Mutations in a nanobody directed at a DWNN domain-containing protein

An arginine projecting from a helix, close to an aspartate on a neighbouring strand, marked the site on this DWNN domain-containing protein from Percomorphaceae. All structures and binding effects described here were computed, and none was measured.

Target: MAHIHYKFASKRSPDTVIFDGPHITLQELKRLIMEREKLRSGDCDLQITNSQTKEEFTDGEGLIAKGSSVIVRRIPVVGARSSSNSKIRNMYVFSRSSHM

Starting nanobody: QVQLQESGGGLVQAGGSLRLSCAASERLSSRYIQGWFRQGPGKEREFAAAIILSSDSTYYADSVKGRFTISRDNDKNTVYLQMNSLKPDDTAVYYCAATKFTKAIIVTSADTSDYWGQGTQVTVSS

Predicted starting complex, target first:
């Protein structure tokens, strides 16, 4: 089993996520946190930052490695926007990024 | 449905030890996480310890690390919480919990537990 620690900047205690494999996607981590906090994606989004490198995770399909510690902040929703690639299912190339 | 039953609570002086037991009515598959949560007077229920049944990996709240040890006896379908060096702040109702692990779960969250025991009181006096 692999784990990460996350902590809301506004809270004292971190939480621990357990998952299979060497990483968890940003999208799945946000989904878990939003569900636990009873937040709706129409009302807010989450900013997730590696606590050591200070790097912000912005790609929903991006990977967060096991053993990471991250800081979580609520942020306002800026319309219906995603920073992830739109995927186009297509023909002559292997594409990992085509999809809406 | 799985039933969980705690035992071993009671009154103990500060610095003392207690061992809690959580018996499950049937063997839980290795896809389960078993753990303990506690609720002190006027406080919200908080995570104390968990054990991953597939790996025996353990996780502890910072407030109990080094003092509490979670373990299990697979033959008896029982999980234990050994509590040493008890402090008055450890006074709480202790709940055994179990949740099925699928892909990812917040192990420190009480909201994800599928099964709960009824609780056992631990009171630590000075």
């Amino acid at each position: 089993m692999a784990h990460i620690h996350y902590k809301f900047a506004s809270k004292r205690s971190p939480d621990t996520v357990i998952f299979d494999g060497p990483h968890i996607t940003l999208q799945e981590l946000k989904r878990l946190i939003m569900e636990r906090e009873k937040l709706r994606s129409g009302d807010c989004d989450l900013q997730i930052t590696n606590s050591q490198t200070k790097e912000e995770f912005t790609d929903g399909e991006g990977l967060i490695a096991k053993g990471s510690s991250v800081i979580v902040r609520r942020i306002p929703v800026v319309g219906a926007r995603s920073s992830s690639n739109s995927k186009i299912r297509n023909m002559y190339v292997f594409s990992r990024s085509s999809h809406m | 449905q799985v039933q969980l039953q705690e035992s071993g609570g009671g009154l103990v002086q500060a610095g003392g030890s207690l061992r809690l037991s959580c018996a499950a009515s049937e063997r839980l598959s290795s896809r389960y996480i078993q753990g303990w949560f506690r609720q002190g007077p006027g406080k919200e229920r908080e995570f104390a310890a968990a054990i991953i049944l597939s790996s025996d990996s353990t996780y502890y709240a910072d407030s109990v690390k080094g003092r509490f040890t979670i373990s299990r006896d697979n033959d008896k379908n029982t999980v234990y919480l050994q509590m040493n060096s008890l402090k008055p702040d450890d006074t709480a109702v202790y709940y055994c919990a179990a949740t099925k692990f699928t892909k990812a779960i917040i192990v420190t969250s009480a909201d994800t537990s599928d099964y709960w025991g009824q609780g056992t009181q631990v009171t630590v006096s000075s």

Numbering ran sequentially along each chain, without an antibody scheme. In the starting model, the nanobody's CDR3 formed backbone hydrogen bonds with the target's Thr16, Ile18 and Asp20, and reached across to that arginine, Arg36. Every mutation below was made in the nanobody, on the running best.

Design 1. Ile106Val/Thr108Ser altered CDR3, where Ile106 lay against the target's Tyr6, Leu32 and Arg36, and Thr108 hydrogen-bonded to its Asp15 and Thr16 backbone. Predicted affinity was much lower. Valine no longer reached Leu32, and serine exchanged the threonine's bonds for one to Arg36. Lost hydrophobic contact was a plausible cause, although the mutations were not separated here.

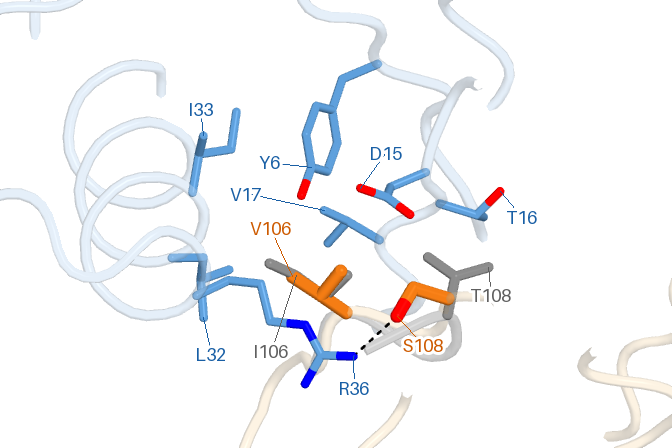
Ile106Val/Thr108Ser near target Tyr6, Asp15, Leu32 and Arg36, with old side chains gray, new ones orange and target residues blue. Dashes in these pictures mark polar contacts in a single prediction; the description keeps to bonds found in a majority of the models.

Design 2. Tyr59Ser replaced a CDR2 ring that rested on the target's His3, Thr16 and Ile18. The variant came out far behind in the prediction, with no reliable placement on the target. Serine was probably too small to cover this face of the strands.

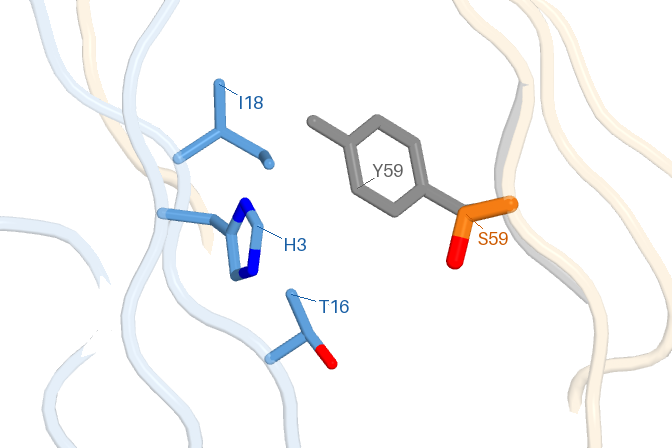
Tyr59Ser overlaid on the earlier pose, with target His3, Thr16 and Ile18.

Design 3. Ile52Leu/Phe101Val changed a CDR2 residue that grazed the target's Met1 and a CDR3 ring that contacted its Met1, Ile18, Phe19 and Asp20. The modelled interaction got stronger, and this became the running best. Leu52 settled against Met1, while Val101 kept only Met1 and Ile18. New hydrogen bonds joined nanobody Asp62 to target Ser13 and nanobody Thr108 to target Arg36. The aliphatic pair may have fitted better around Met1, but neither mutation could be credited alone.

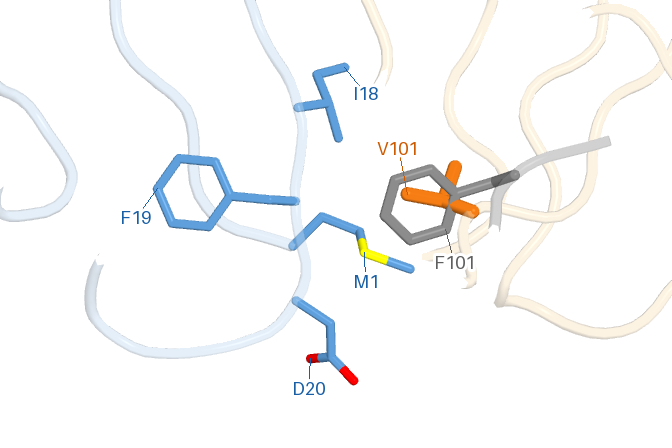
Phe101Val with target Met1, Ile18, Phe19 and Asp20.

Design 4. Ser54Gln/Tyr59Ser affected two CDR2 residues, then in only light contact with the target's Met1 and its Thr16 and Ile18, respectively. The pair was expected to hurt greatly, and no dependable pose emerged. Tyr59Ser had done the same alone, so little could be learned about the glutamine.

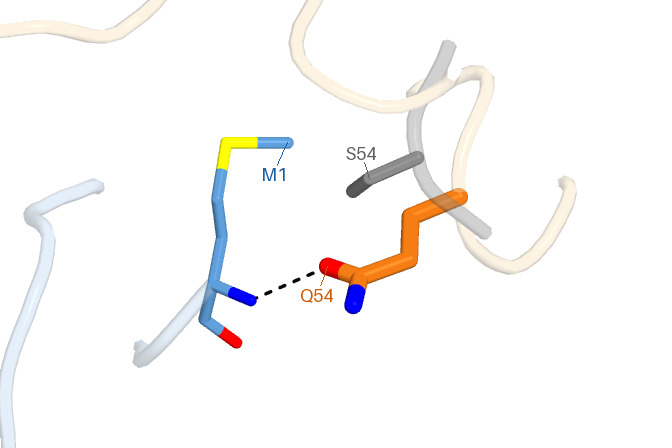
Ser54Gln with target Met1.

Design 5. Leu53Gly/Val101Leu/Ser109Asp involved Leu53, which had no steady partner, Val101, which touched the target's Met1 and Ile18, and Ser109, which brushed its Arg36. This design came out ahead in the prediction and was carried forward. Leu101 additionally reached Phe19, Asp109 lay against Arg36, and Gly53 just met Met1. The nanobody's Ile33 also joined the contact with Met1 and Ile18. A fuller hydrophobic cluster and an acid near the arginine could both have contributed.

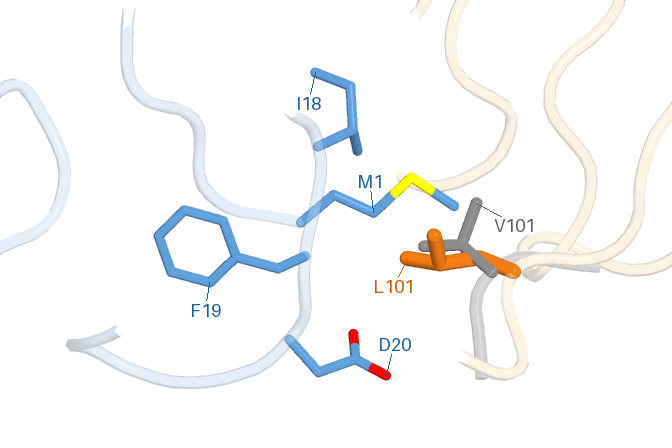
Val101Leu with target Met1, Ile18, Phe19 and Asp20.

Design 6. Thr108Ser removed a methyl group from a residue that hydrogen-bonded to the target's Asp15 and Arg36 and pressed against the former. Predicted affinity was higher, making this the running best. Serine kept both bonds without the close packing, perhaps letting its hydroxyl sit more freely. In hindsight, Ile106Val was the likelier liability in design 1, although the background differed.

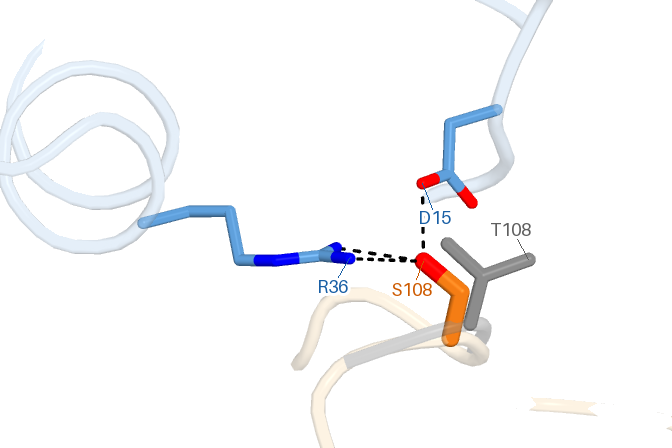
Thr108Ser with target Asp15 and Arg36.

Design 7. Leu101Pro/Val107Ser replaced the leucine on the target's Met1, Ile18 and Phe19, and a valine that met its Thr16 through both packing and a backbone hydrogen bond. The modelled interaction got much weaker, and the complex could not be placed with confidence. Proline may have distorted CDR3, while serine has less preference than valine for strand geometry.

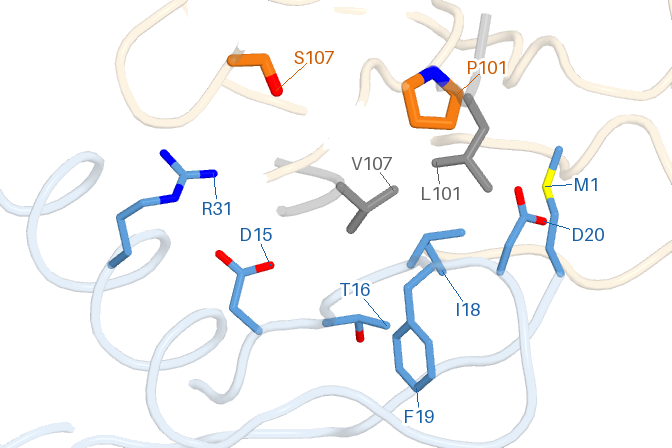
Leu101Pro/Val107Ser overlaid on the earlier pose, with target Met1, Thr16, Ile18 and Phe19.

Design 8. Ser108Val put a nonpolar side chain in place of the serine bonded to the target's Asp15 and Arg36. It fell far behind in the prediction and yielded no trustworthy pose. Because the similarly shaped threonine had been accommodated, the missing hydroxyl was the likely reason.

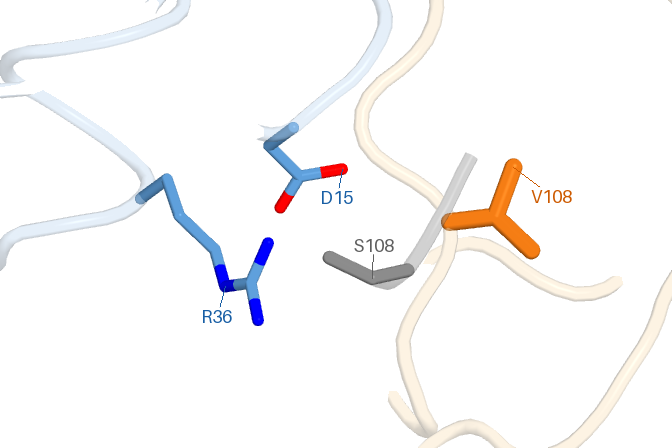
Ser108Val overlaid on the earlier pose, with target Asp15 and Arg36.

Design 9. Gln34Met/Leu101Phe/Asp109Ser changed a CDR1 residue with no steady target contact, the leucine on the target's Met1, Ile18 and Phe19, and the aspartate beside its Arg36. Predicted affinity was far lower. The pose shifted, Phe101 missed Ile18, and neither Met34 nor Ser109 held a contact. Nanobody Ile33 and Leu52 also left Ile18, and a salt bridge from nanobody Arg31 to target Asp20 broke. The ring may have disturbed the cluster, though its effect was not isolated.

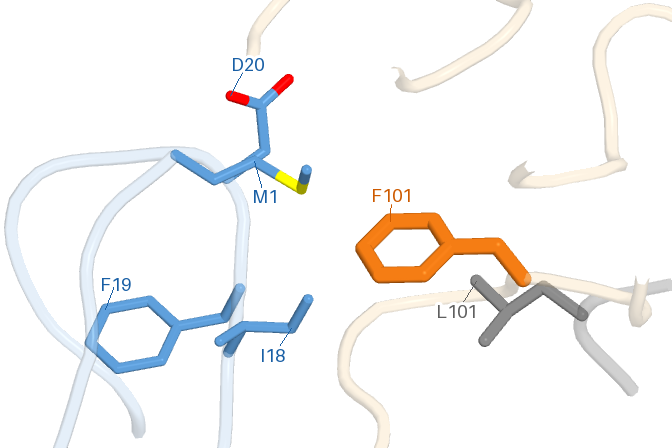
Leu101Phe with target Met1, Ile18, Phe19 and Asp20, the old binder overlaid on the new pose.

Design 10. Asp109Gly removed the side chain lying along the target's Arg36. This was expected to hurt severely, and the binding mode became uncertain. Since serine had been workable in earlier designs, added loop flexibility may have mattered alongside the lost charge and contact.

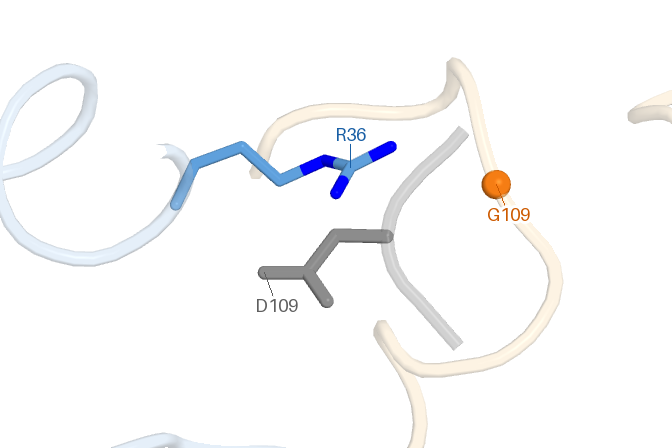
Asp109Gly with target Arg36.

Design 11. Ser30Phe/Arg31Thr/Ser108Asp altered Ser30, at the edge of the target's Met1, Arg31, salt-bridged to its Asp20, and Ser108, bonded to its Asp15 and Arg36. The modelled interaction weakened sharply, leaving no credible pose. Threonine could not replace the salt bridge, and the new aspartate may have repelled Asp15, but the causes could not be disentangled.

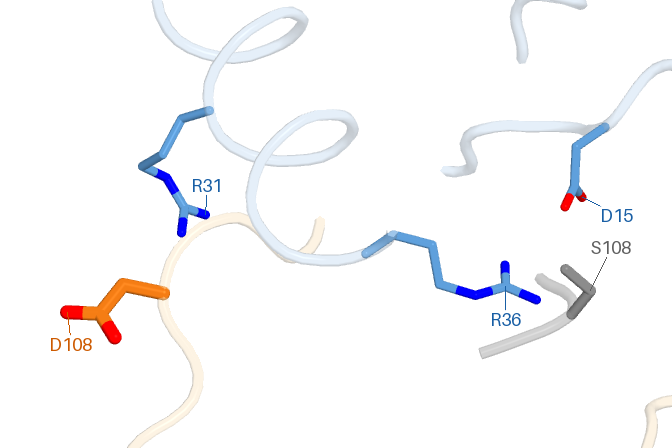
Ser108Asp overlaid on the earlier pose, with target Asp15, Arg31 and Arg36.

Design 12. Tyr59Val/Ala104Lys/Ile106Asp changed three residues. Tyr59 covered the target's Thr16 and Ile18, Ala104 skimmed a mostly nonpolar patch including its Val17, Phe19 and Ile24, and Ile106 contacted its Tyr6, Asp15, Leu32 and Arg36. The variant came out far behind in the prediction, without a convincing placement. Burying two charges and losing the ring were all plausible penalties.

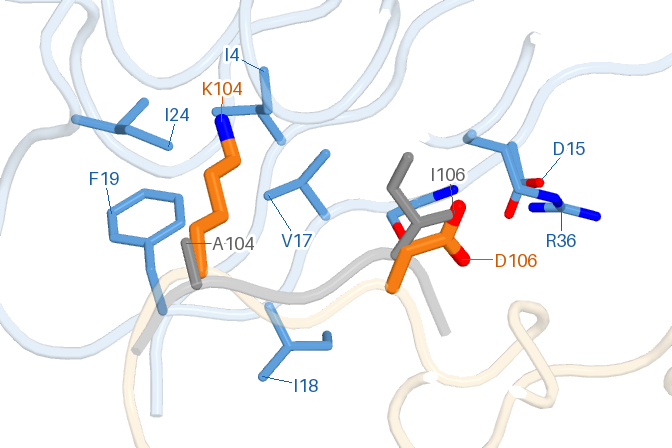
Ala104Lys/Ile106Asp overlaid on the earlier pose, with target Asp15, Val17, Phe19, Ile24 and Arg36.

Design 13. Ser54Trp/Leu101Lys enlarged a serine that grazed the target's Met1 and put a charge in place of the leucine on its Met1, Ile18 and Phe19. Predicted affinity dropped steeply, and no pose was well supported. Lysine probably suited the nonpolar patch poorly, though crowding by tryptophan was also possible.

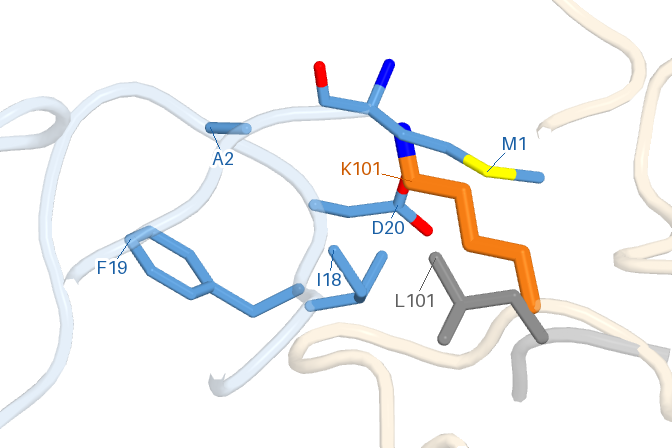
Leu101Lys overlaid on the earlier pose, with target Met1, Ile18, Phe19 and Asp20.

Design 14. Tyr32Leu/Leu101Ala trimmed a CDR1 residue in slight contact with the target's Met1, along with the leucine spanning its Met1, Ile18 and Phe19. The modelled interaction became far weaker. Neither new residue held a steady contact, and nanobody Leu52 lost Met1 and Ile18. Other nanobody residues moved onto Ile18, but apparently could not make up for the depleted cluster.

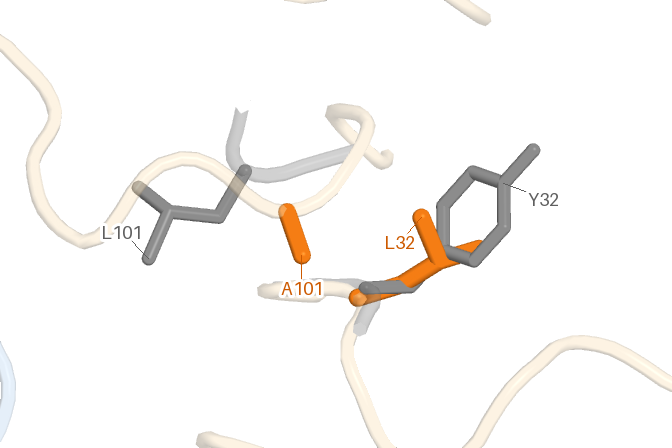
Tyr32Leu/Leu101Ala, with the old binder overlaid on the new pose and no target residue near enough to be drawn.

Design 15. Leu101Ile exchanged the leucine on the target's Met1, Ile18 and Phe19 for its isomer. Predicted affinity was about the same, and the running best was retained. Isoleucine kept Met1 and Ile18 but not Phe19, while nanobody Ile33 lost its contacts and Val107 gained Ile18. Similar size and hydrophobicity seemed to be enough.

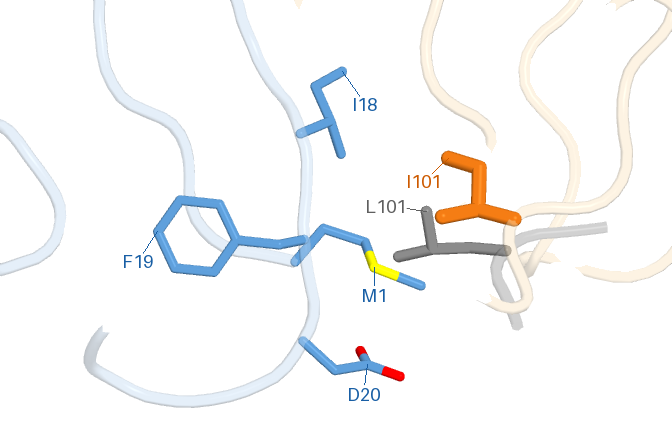
Leu101Ile with target Met1, Ile18, Phe19 and Asp20.

Design 16. Leu101Lys alone replaced the same leucine, which contacted the target's Met1, Ile18 and Phe19. It was expected to hurt greatly, and the model found no reliable arrangement. Lysine was therefore sufficient to account for design 13, probably because nearby target Asp20 could not offset a charge among nonpolar side chains.

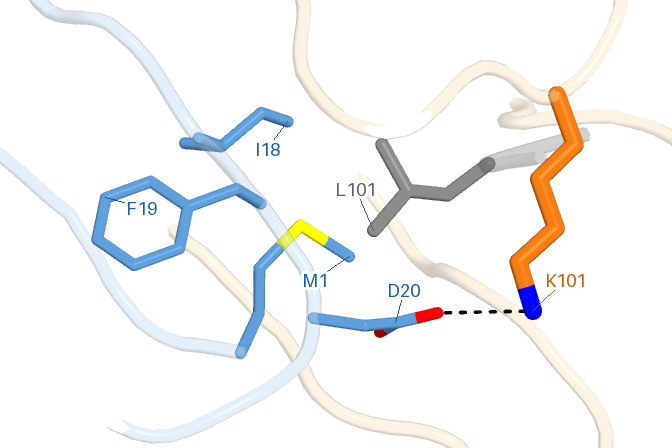
Leu101Lys with target Met1, Ile18, Phe19 and Asp20.

Design 6 was the best overall, carrying Ile52Leu/Leu53Gly/Phe101Leu/Thr108Ser/Ser109Asp relative to the start. It came out far ahead of the starting nanobody in the prediction, with a confidently modelled interface.

Final nanobody: QVQLQESGGGLVQAGGSLRLSCAASERLSSRYIQGWFRQGPGKEREFAAAILGSSDSTYYADSVKGRFTISRDNDKNTVYLQMNSLKPDDTAVYYCAATKLTKAIIVSDADTSDYWGQGTQVTVSS

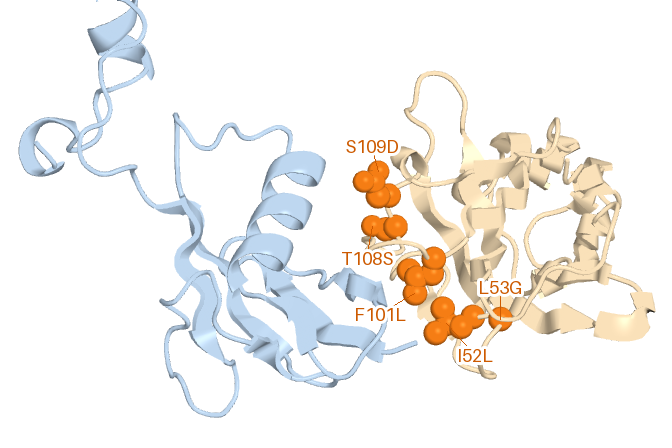
The final complex, with the target pale blue, the binder pale orange and side chains differing from the start shown as orange spheres.

The predictions favored a CDR3 paired through the backbone of residues 105 and 107 with the target's Ile18 and Thr16, flanked by hydrophobic contacts. On one side, the target's Met1 and Ile18 were best served by leucine or isoleucine at nanobody position 101, supported by Ile33, Leu52 and the ring of Tyr59. On the other, nanobody Ile106 reached the target's Tyr6 and Leu32. The target's Asp15 and Arg36 favored a small hydroxyl side chain at nanobody position 108, preferably serine, with aspartate at 109. Nanobody Arg31, Asp62 and Asp111 supplied peripheral polar links to target Asp20, Ser13 and Lys38, although none was tested alone.

The clearest nanobody changes to avoid were serine at 59, lysine at 101, valine at 108 and glycine at 109. Smaller or charged residues at 106, and alanine, proline or a return to phenylalanine at 101, were also disfavored in the predictions, but only in combination with other mutations.